# Nanobody variants against a DUF2787 domain-containing protein

The target is a DUF2787 domain-containing protein from Aeromonadaceae.

Target sequence: MSNRDIALNWQGLSLPVSRQLAVCLTDLLNGHHPAWPQARAVTMNFRDPDYGPESGGFHPVEIRLQRQGNLWSLVYITDFSYVGMGDYAELAKEVDFDFSSQEGLVAYAHVVPLSELGEFYELWEGNFLTYLSLGVYAITVATG

Starting nanobody (VHH), numbered sequentially along the chain: EVQLVESGGGLVQAGGSLRLSCVASGITISRRFMAWYRQPPGNERDWVATIYESFSLYADSVKGRFTVSRDNAKNTLYLQMNSLEPEDTATYYCWDARDQIWGQGTLVTVSS

In silico complex, binder last:
């Protein structure tokens, strides 16, 4: 349990979100002191500054939380990658786990019920937590 | 240069089986989404299957009949097609979702 007693709502999720992820997100919230009484949502961005379409690297990740009463809940987890070749490459959502709509996006295009992505989510989350522990990301936290 | 080369297409009787292969070069197929699409004559390309490591998804029309798999050591993607129907007649394409690269296609004709 982190030093900050943030009330996070992890129950009833359609995906097997780990306690380790919950601790990491709680620690990031504790390290960020915006005007919390006014904040209703937080967006965290995890960026490898060396990631590019030719160089490769670690995919950007965005995680959004929202406050409902005194609880914070996951809204979405999004993983991005460059699509396309050379100078035409564009950053796009490769994977999206949307807890608010209960839909998942995989391979840029396939929308499926979130509950069908449990096995893939565990693979994805395991990799993300590993990369996070390696310190590969520049992390920003923004309210709004 | 990224290239995808499909093979294994041909003429097969309804109820038969074929295995398609897609050899990739210039990329490593592990830890990326790879897919099979098919284009029936005179129609648009339809999604068939997608794979990422051990995770796979299938179009409803092929569930239970088709199996996508990969061999990372050979950098090759496979599509095992069983219980083929005339409606499966199409040119089959391997697709690299990240680079948005198509292979040249391999023709499958299912005769009644």
């Amino acid at each position: 349990m982190s030093n900050r007693d943030i009330a996070l709502n992890w129950q009833g999720l359609s995906l097997p979100v780990s306690r380790q992820l919950a601790v990491c997100l709680t620690d990031l919230l504790n390290g960020h002191h915006p005007a919390w009484p006014q904040a209703r949502a937080v967006t965290m961005n995890f960026r490898d500054p060396d990631y590019g379409p030719e160089s490769g690297g670690f995919h950007p990740v965005e995680i959004r939380l929202q406050r409902q009463g005194n609880l914070w809940s996951l809204v979405y987890i999004t993983d991005f990658s460059y699509v396309g070749m050379g100078d035409y490459a564009e950053l796009a959502k490769e994977v999206d786990f949307d807890f608010s709509s209960q839909e998942g996006l995989v391979a840029y295009a396939h929308v499926v019920p979130l509950s069908e992505l449990g096995e893939f989510y565990e693979l994805w989350e395991g990799n993300f937590l590993t990369y996070l522990s390696l310190g590969v990301y520049a992390i920003t936290v923004a309210t709004g | 240069e990224v290239q995808l080369v499909e093979s294994g297409g041909g003429l097969v009787q309804a109820g038969g089986s074929l295995r398609l292969s897609c050899v990739a070069s210039g990329i490593t197929i592990s830890r990326r989404f790879m897919a099979w699409y098919r284009q029936p004559p005179g129609n648009e390309r339809d999604w068939v299957a997608t794979i990422y490591e051990s995770f796979s998804l299938y179009a409803d029309s092929v569930k239970g009949r088709f199996t996508v798999s990969r061999d990372n050591a050979k950098n090759t993607l496979y599509l095992q097609m069983n219980s083929l129907e005339p409606e499966d007649t199409a040119t089959y394409y391997c697709w690299d979702a990240r680079d948005q690269i198509w292979g040249q296609g391999t023709l499958v004709t299912v005769s009644s």

Every structure and every statement about binding here comes from computation, not from experimental measurement.

## 1. What do Tyr52Val and Ala97Ser do to the starting nanobody?

Result: The variant ranks far lower, with no reliable binding pose. In the starting design, Tyr52 in CDR2 rests against the target's helical Phe120 and Leu123, and Ala97 in CDR3 meets target Tyr108. Valine shortens the reach and serine adds polarity, so either swap could be responsible.

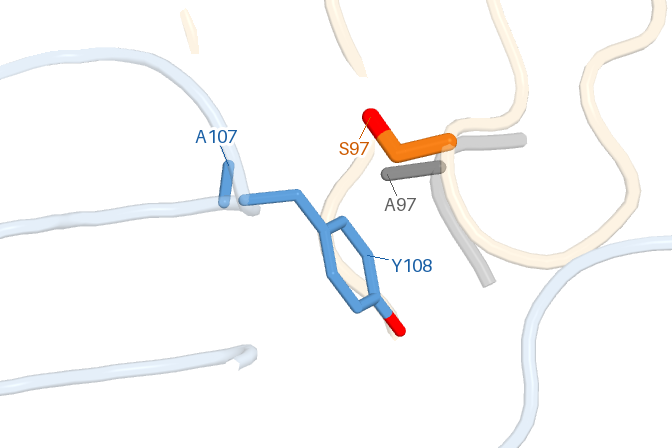
Ala97Ser beside target Ala107 and Tyr108, with the old side chain gray, the new one orange and target residues blue. The close-ups each come from a single predicted structure, whose polar contacts are dashed; the text counts only contacts that most of the models share.

## 2. How does Phe55Trp in CDR2 fare?

Result: It ranks about level, so the starting design remains the current lead. The tryptophan keeps the phenylalanine's contacts with target Leu117 and Phe120 and adds Val106, while the binder's Arg98 picks up target Tyr108. The larger ring seems to fit, without predicted benefit.

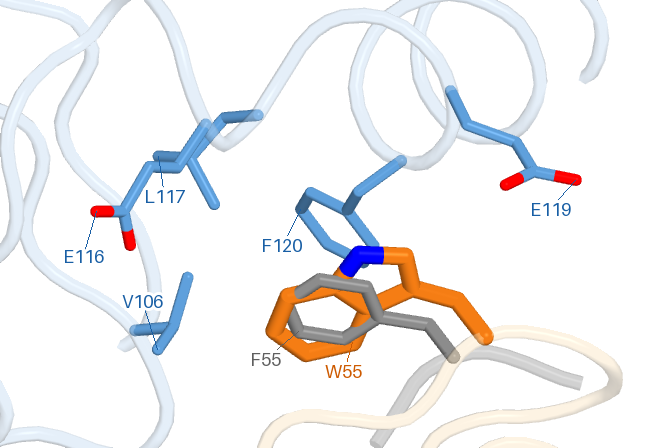
Phe55Trp with target Val106, Leu117 and Phe120.

## 3. What happens with Phe33Val and Gln100His?

Result: The pair is predicted to impair binding severely, and no dependable pose emerges. Phe33 in CDR1 normally nestles among target Glu94, Val95, Val106, Ala107 and Phe120, while Gln100 in CDR3 lies against target Val83. Valine may underfill the ring's space, though the histidine could also contribute.

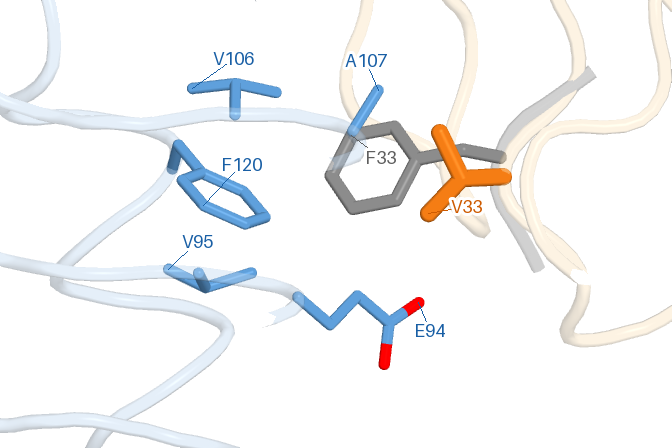
Phe33Val among target Glu94, Val95, Val106, Ala107 and Phe120.

## 4. What about Phe33Leu with Asp99Glu?

Result: This variant comes out far behind in the prediction and cannot be placed with confidence. Asp99 in CDR3 only grazes target Gly84 and Met85 in the current lead. Losing the well-embedded Phe33 ring is therefore the likelier cause, although the swaps are not separated.

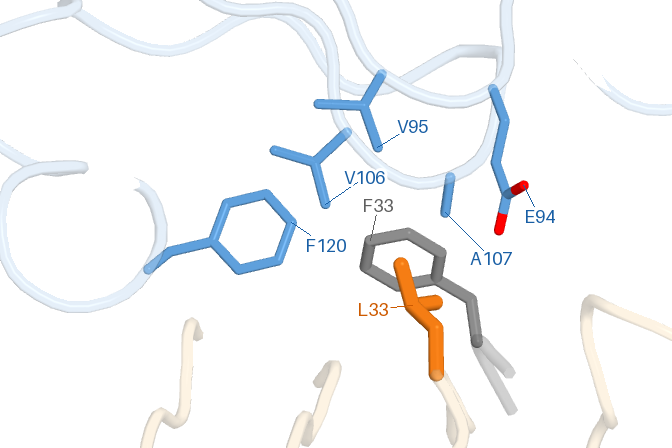
Phe33Leu with target Val95, Val106 and Phe120.

## 5. What does Phe33Met do alone?

Result: It is expected to be a much weaker binder, with no trustworthy pose. This single swap shows that position 33 is sensitive by itself. Methionine is hydrophobic but flexible, which suggests that the patch around target Val95, Val106 and Phe120 needs a flat, rigid ring.

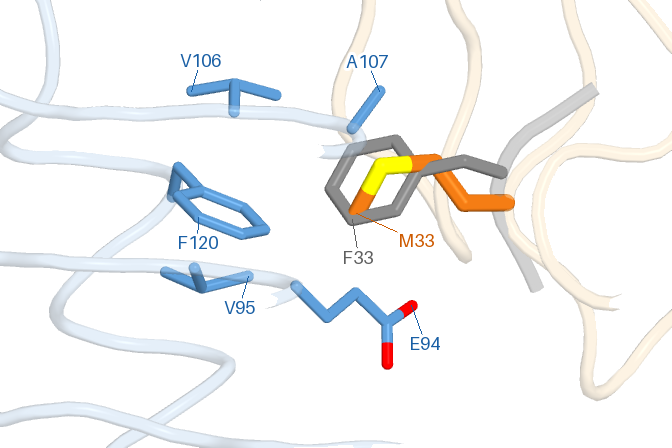
Phe33Met facing target Val95, Val106 and Phe120.

## 6. How does Arg98Ala in CDR3 compare?

Result: Predicted binding is essentially unchanged, and the swap is not kept. Alanine preserves the hydrogen bond to target Gly84, which joins backbone to backbone, and also touches target Tyr108. The arginine's long, charged side chain appears dispensable.

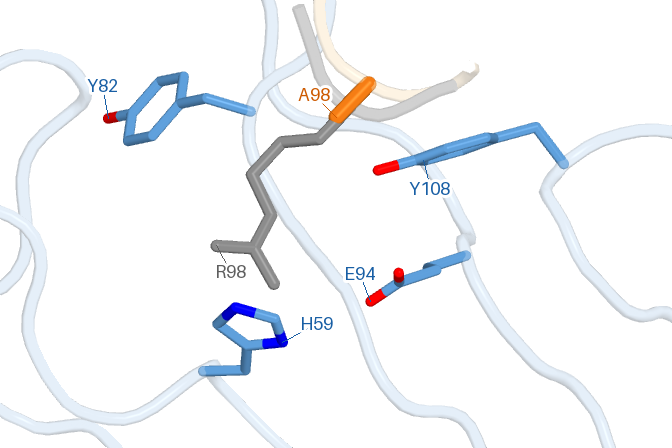
Arg98Ala near target Tyr82, Glu94 and Tyr108.

## 7. What follows from Phe55Arg and Gln100Glu?

Result: The variant ranks much lower, and its pose is uncertain. Both swaps put charge where the binder meets hydrophobic target residues: Leu117 and Phe120 for position 55, and Val83 for position 100. Either mismatch could explain the drop.

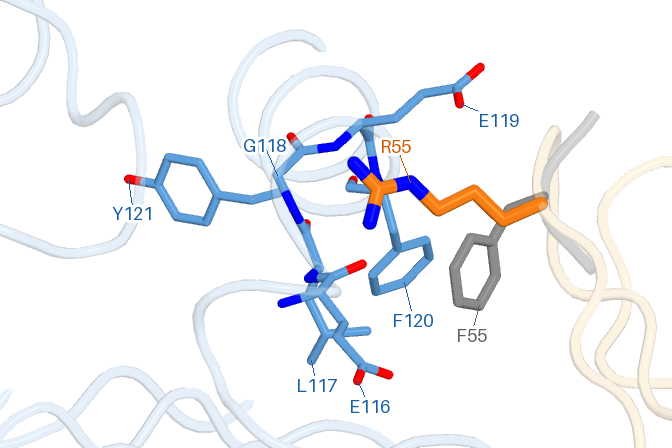
Phe55Arg laid onto the earlier design's pose, near target Leu117, Glu119 and Phe120.

## 8. Where do Phe55Leu and Arg98Thr rank?

Result: They rank far lower, leaving no credible pose. Leucine removes the ring that lies against target Leu117 and Phe120, and branched threonine might disturb the backbone that bonds to target Gly84. Since position 98 tolerates alanine, suspicion leans toward the leucine, without proof.

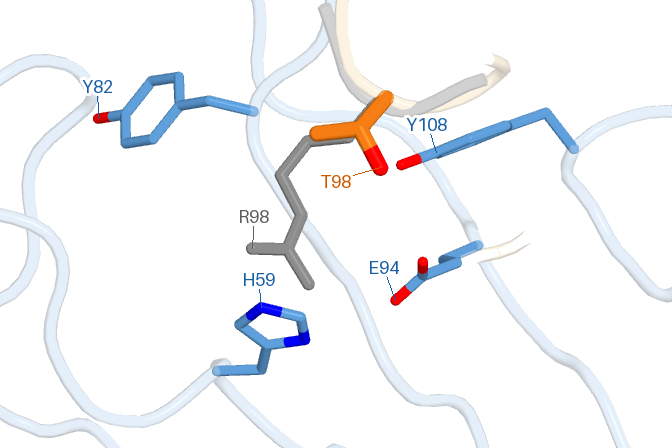
Arg98Thr with target Tyr82, Glu94 and Tyr108.

## 9. What comes of pairing Arg31Phe with Arg98Ala?

Result: The pair is predicted to improve binding and becomes the current lead. Position 31 in CDR1 only brushes target Asn127 before and after, and Ala98 keeps the backbone bond to target Gly84. Arg98Ala alone is neutral, which points to Phe31 or the combination, but the contacts do not explain the gain.

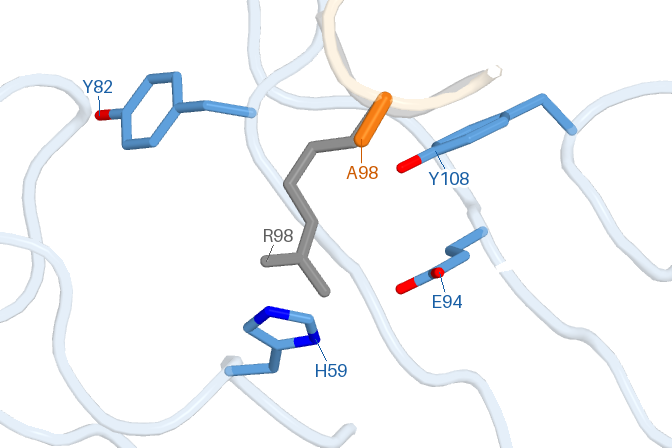
Arg98Ala alongside target His59, Tyr82, Glu94 and Tyr108.

## 10. How do Phe55Tyr and Ala97Tyr fare together?

Result: The variant falls far behind the current lead in the prediction, without a convincing pose. Tyr55 brings a hydroxyl to a ring that sits against target Leu117 and Phe120. Tyr97 adds considerable bulk where a methyl group meets target Tyr108. Buried polarity and crowding are both plausible causes.

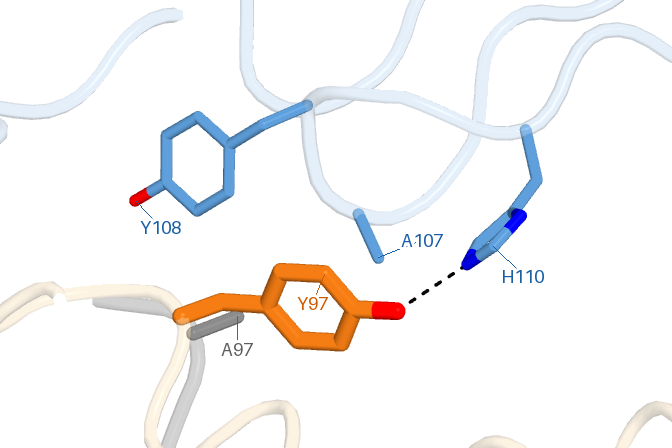
Ala97Tyr beside target Ala107, Tyr108 and His110.

## 11. What is the effect of Tyr52Lys with Phe55Leu?

Result: A much weaker binder is expected. Lys52 trades the tyrosine's contact with target Phe120 for a salt bridge to target Glu94, while Leu55 still touches target Leu117 and Phe120. Elsewhere, the binder's Leu57 gains target Val106, but Phe33 loses target Phe120 and Ser54 loses its hydrogen bond to target Glu119. The salt bridge apparently cannot replace the aromatic packing around Phe120.

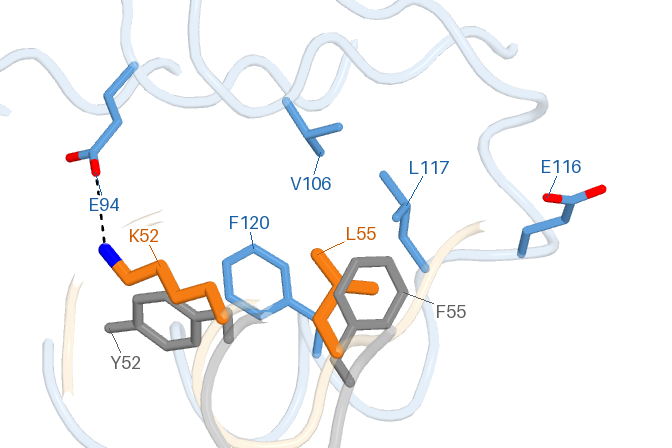
Tyr52Lys and Phe55Leu with target Glu94, Leu117 and Phe120.

## 12. What does Leu57Phe in CDR2 change?

Result: This variant ranks higher and takes over as the current lead. Leucine touches target Val112, whereas phenylalanine reaches Val106, Leu117 and Phe120, probably filling that hydrophobic patch more completely. The binder's Phe55 shifts from target Leu117 toward Glu119, and framework Tyr37 now contacts and hydrogen-bonds to target His110. The Ser54 bond to target Glu119 is lost.

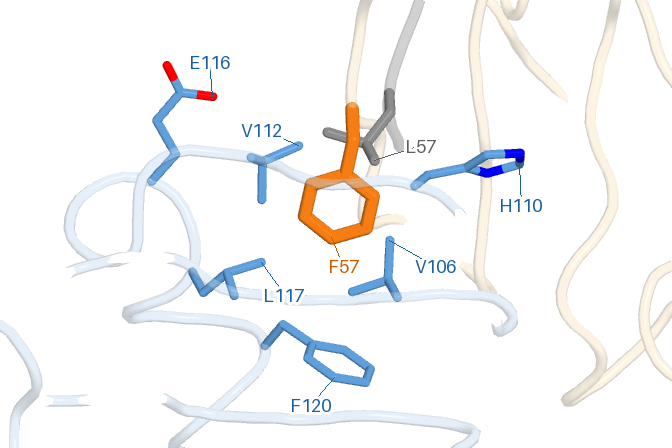
Leu57Phe among target Val106, Val112, Leu117 and Phe120.

## 13. How does the prediction treat Phe33Met with Tyr52Gly?

Result: The variant ranks far lower and has no reliable pose. It removes the Phe33 ring from the patch around target Val95 and Val106, and the Tyr52 ring from target Phe120 and Leu123. Phe33Met alone is very damaging in the starting design, so the glycine's share is unknown.

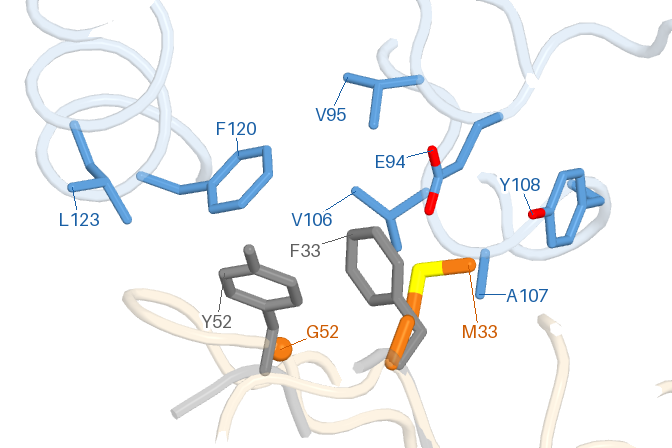
Phe33Met and Tyr52Gly laid onto the earlier design's pose, near target Val106, Phe120 and Leu123.

## 14. What does Phe55Trp do in the current lead?

Result: Here it is predicted to impair binding sharply, unlike in variant 2. Phe55 lies against target Glu119, Phe120 and Leu123, but tryptophan turns to Val106, Leu117 and Phe120, the patch that the binder's Phe57 now covers. The rings probably compete for room. Phe57 gains contact with target His110, while Tyr37 loses its hold on that residue and Trp47 loses its hydrogen bond to it.

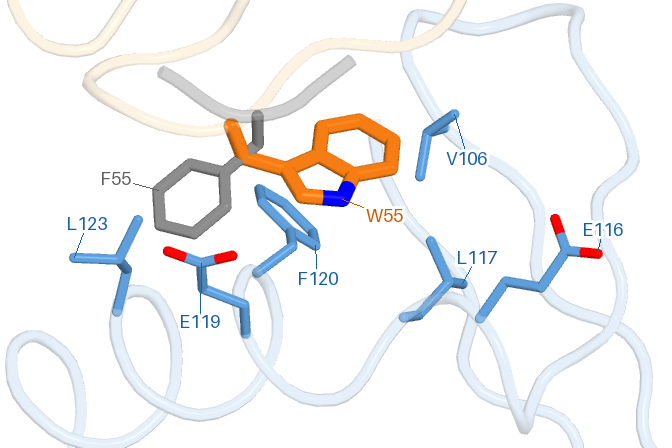
Phe55Trp with target Val106, Leu117, Glu119, Phe120 and Leu123.

## 15. What happens when CDR3 takes Ala98Gln and Asp99Leu?

Result: The variant comes out ahead in the prediction and becomes the current lead. Ala98 has by now only faint contact with the target, and Gln98 restores the backbone hydrogen bond to Gly84. Leu99 settles against target Met85, a suitably hydrophobic partner, where aspartate has no steady contact. Neither swap can be credited alone.

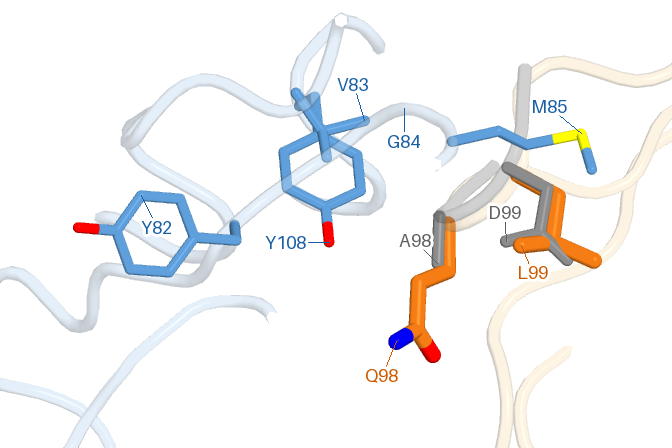
Ala98Gln and Asp99Leu near target Val83, Gly84 and Met85.

## 16. How does Phe55Arg fare on its own?

Result: It is expected to be a far weaker binder, with no dependable pose, and the current lead stands. Although target Glu119 offers an opposite charge nearby, arginine presumably cannot replace the ring's fit against target Phe120 and Leu123.

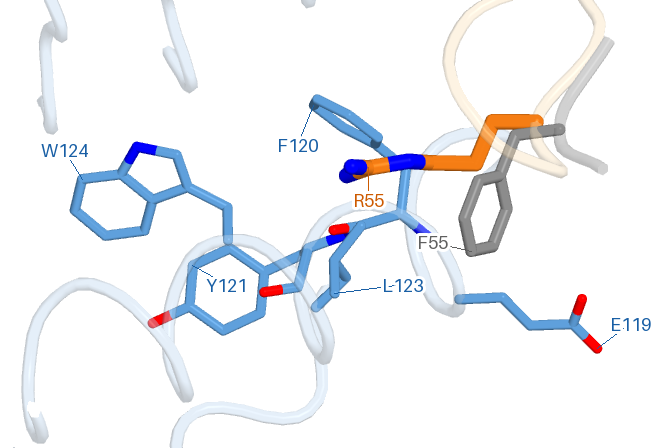
Phe55Arg laid onto the earlier design's pose, near target Glu119, Phe120 and Leu123.

## What does this target want from a binder?

The best design is variant 15, carrying Arg31Phe, Leu57Phe, Arg98Gln and Asp99Leu relative to the start. It ranks far higher than the starting nanobody, and its interface is predicted with confidence.

Final sequence: EVQLVESGGGLVQAGGSLRLSCVASGITISFRFMAWYRQPPGNERDWVATIYESFSFYADSVKGRFTVSRDNAKNTLYLQMNSLEPEDTATYYCWDAQLQIWGQGTLVTVSS

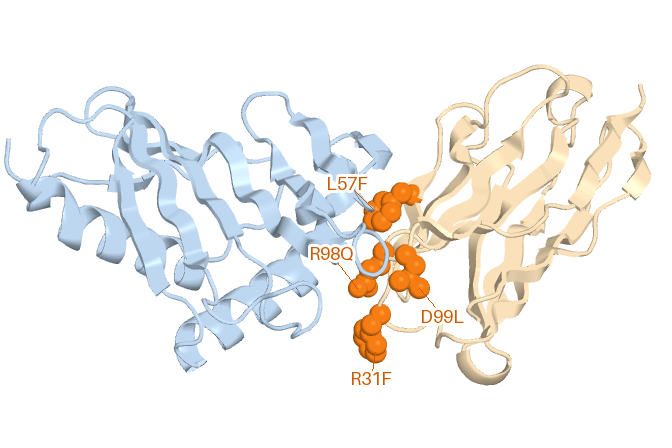
The whole final complex, with the target pale blue, the binder pale orange and side chains that differ from the start as orange spheres.

Above all, the predictions favor aromatic rings around target Phe120. The binder's Phe33, Tyr52, Phe55 and Phe57 all meet it, and between them also cover target Val95, Val106, Leu117 and Leu123. Phenylalanine is the best-supported choice at 33, 55 and 57. Tyr52 is replaced only in paired swaps, all of which rank far lower.

In the final model, the binder's Tyr37, Trp47 and Thr50 hydrogen-bond to target His110, Trp95 rests against it, and Lys63 forms a salt bridge with target Glu116. These positions are never varied. In CDR3, the favored design has a small Ala97 by target Tyr108, a backbone bond from position 98 to Gly84, hydrophobic Leu99 on Met85 and neutral Gln100 on Val83. Phe31 stays without a clear structural role.

The predictions argue against non-aromatic residues at 33, arginine at 55, and tryptophan at 55 once Phe57 is present. An added contact, even a salt bridge, does not appear to be worth disturbing the cluster of rings.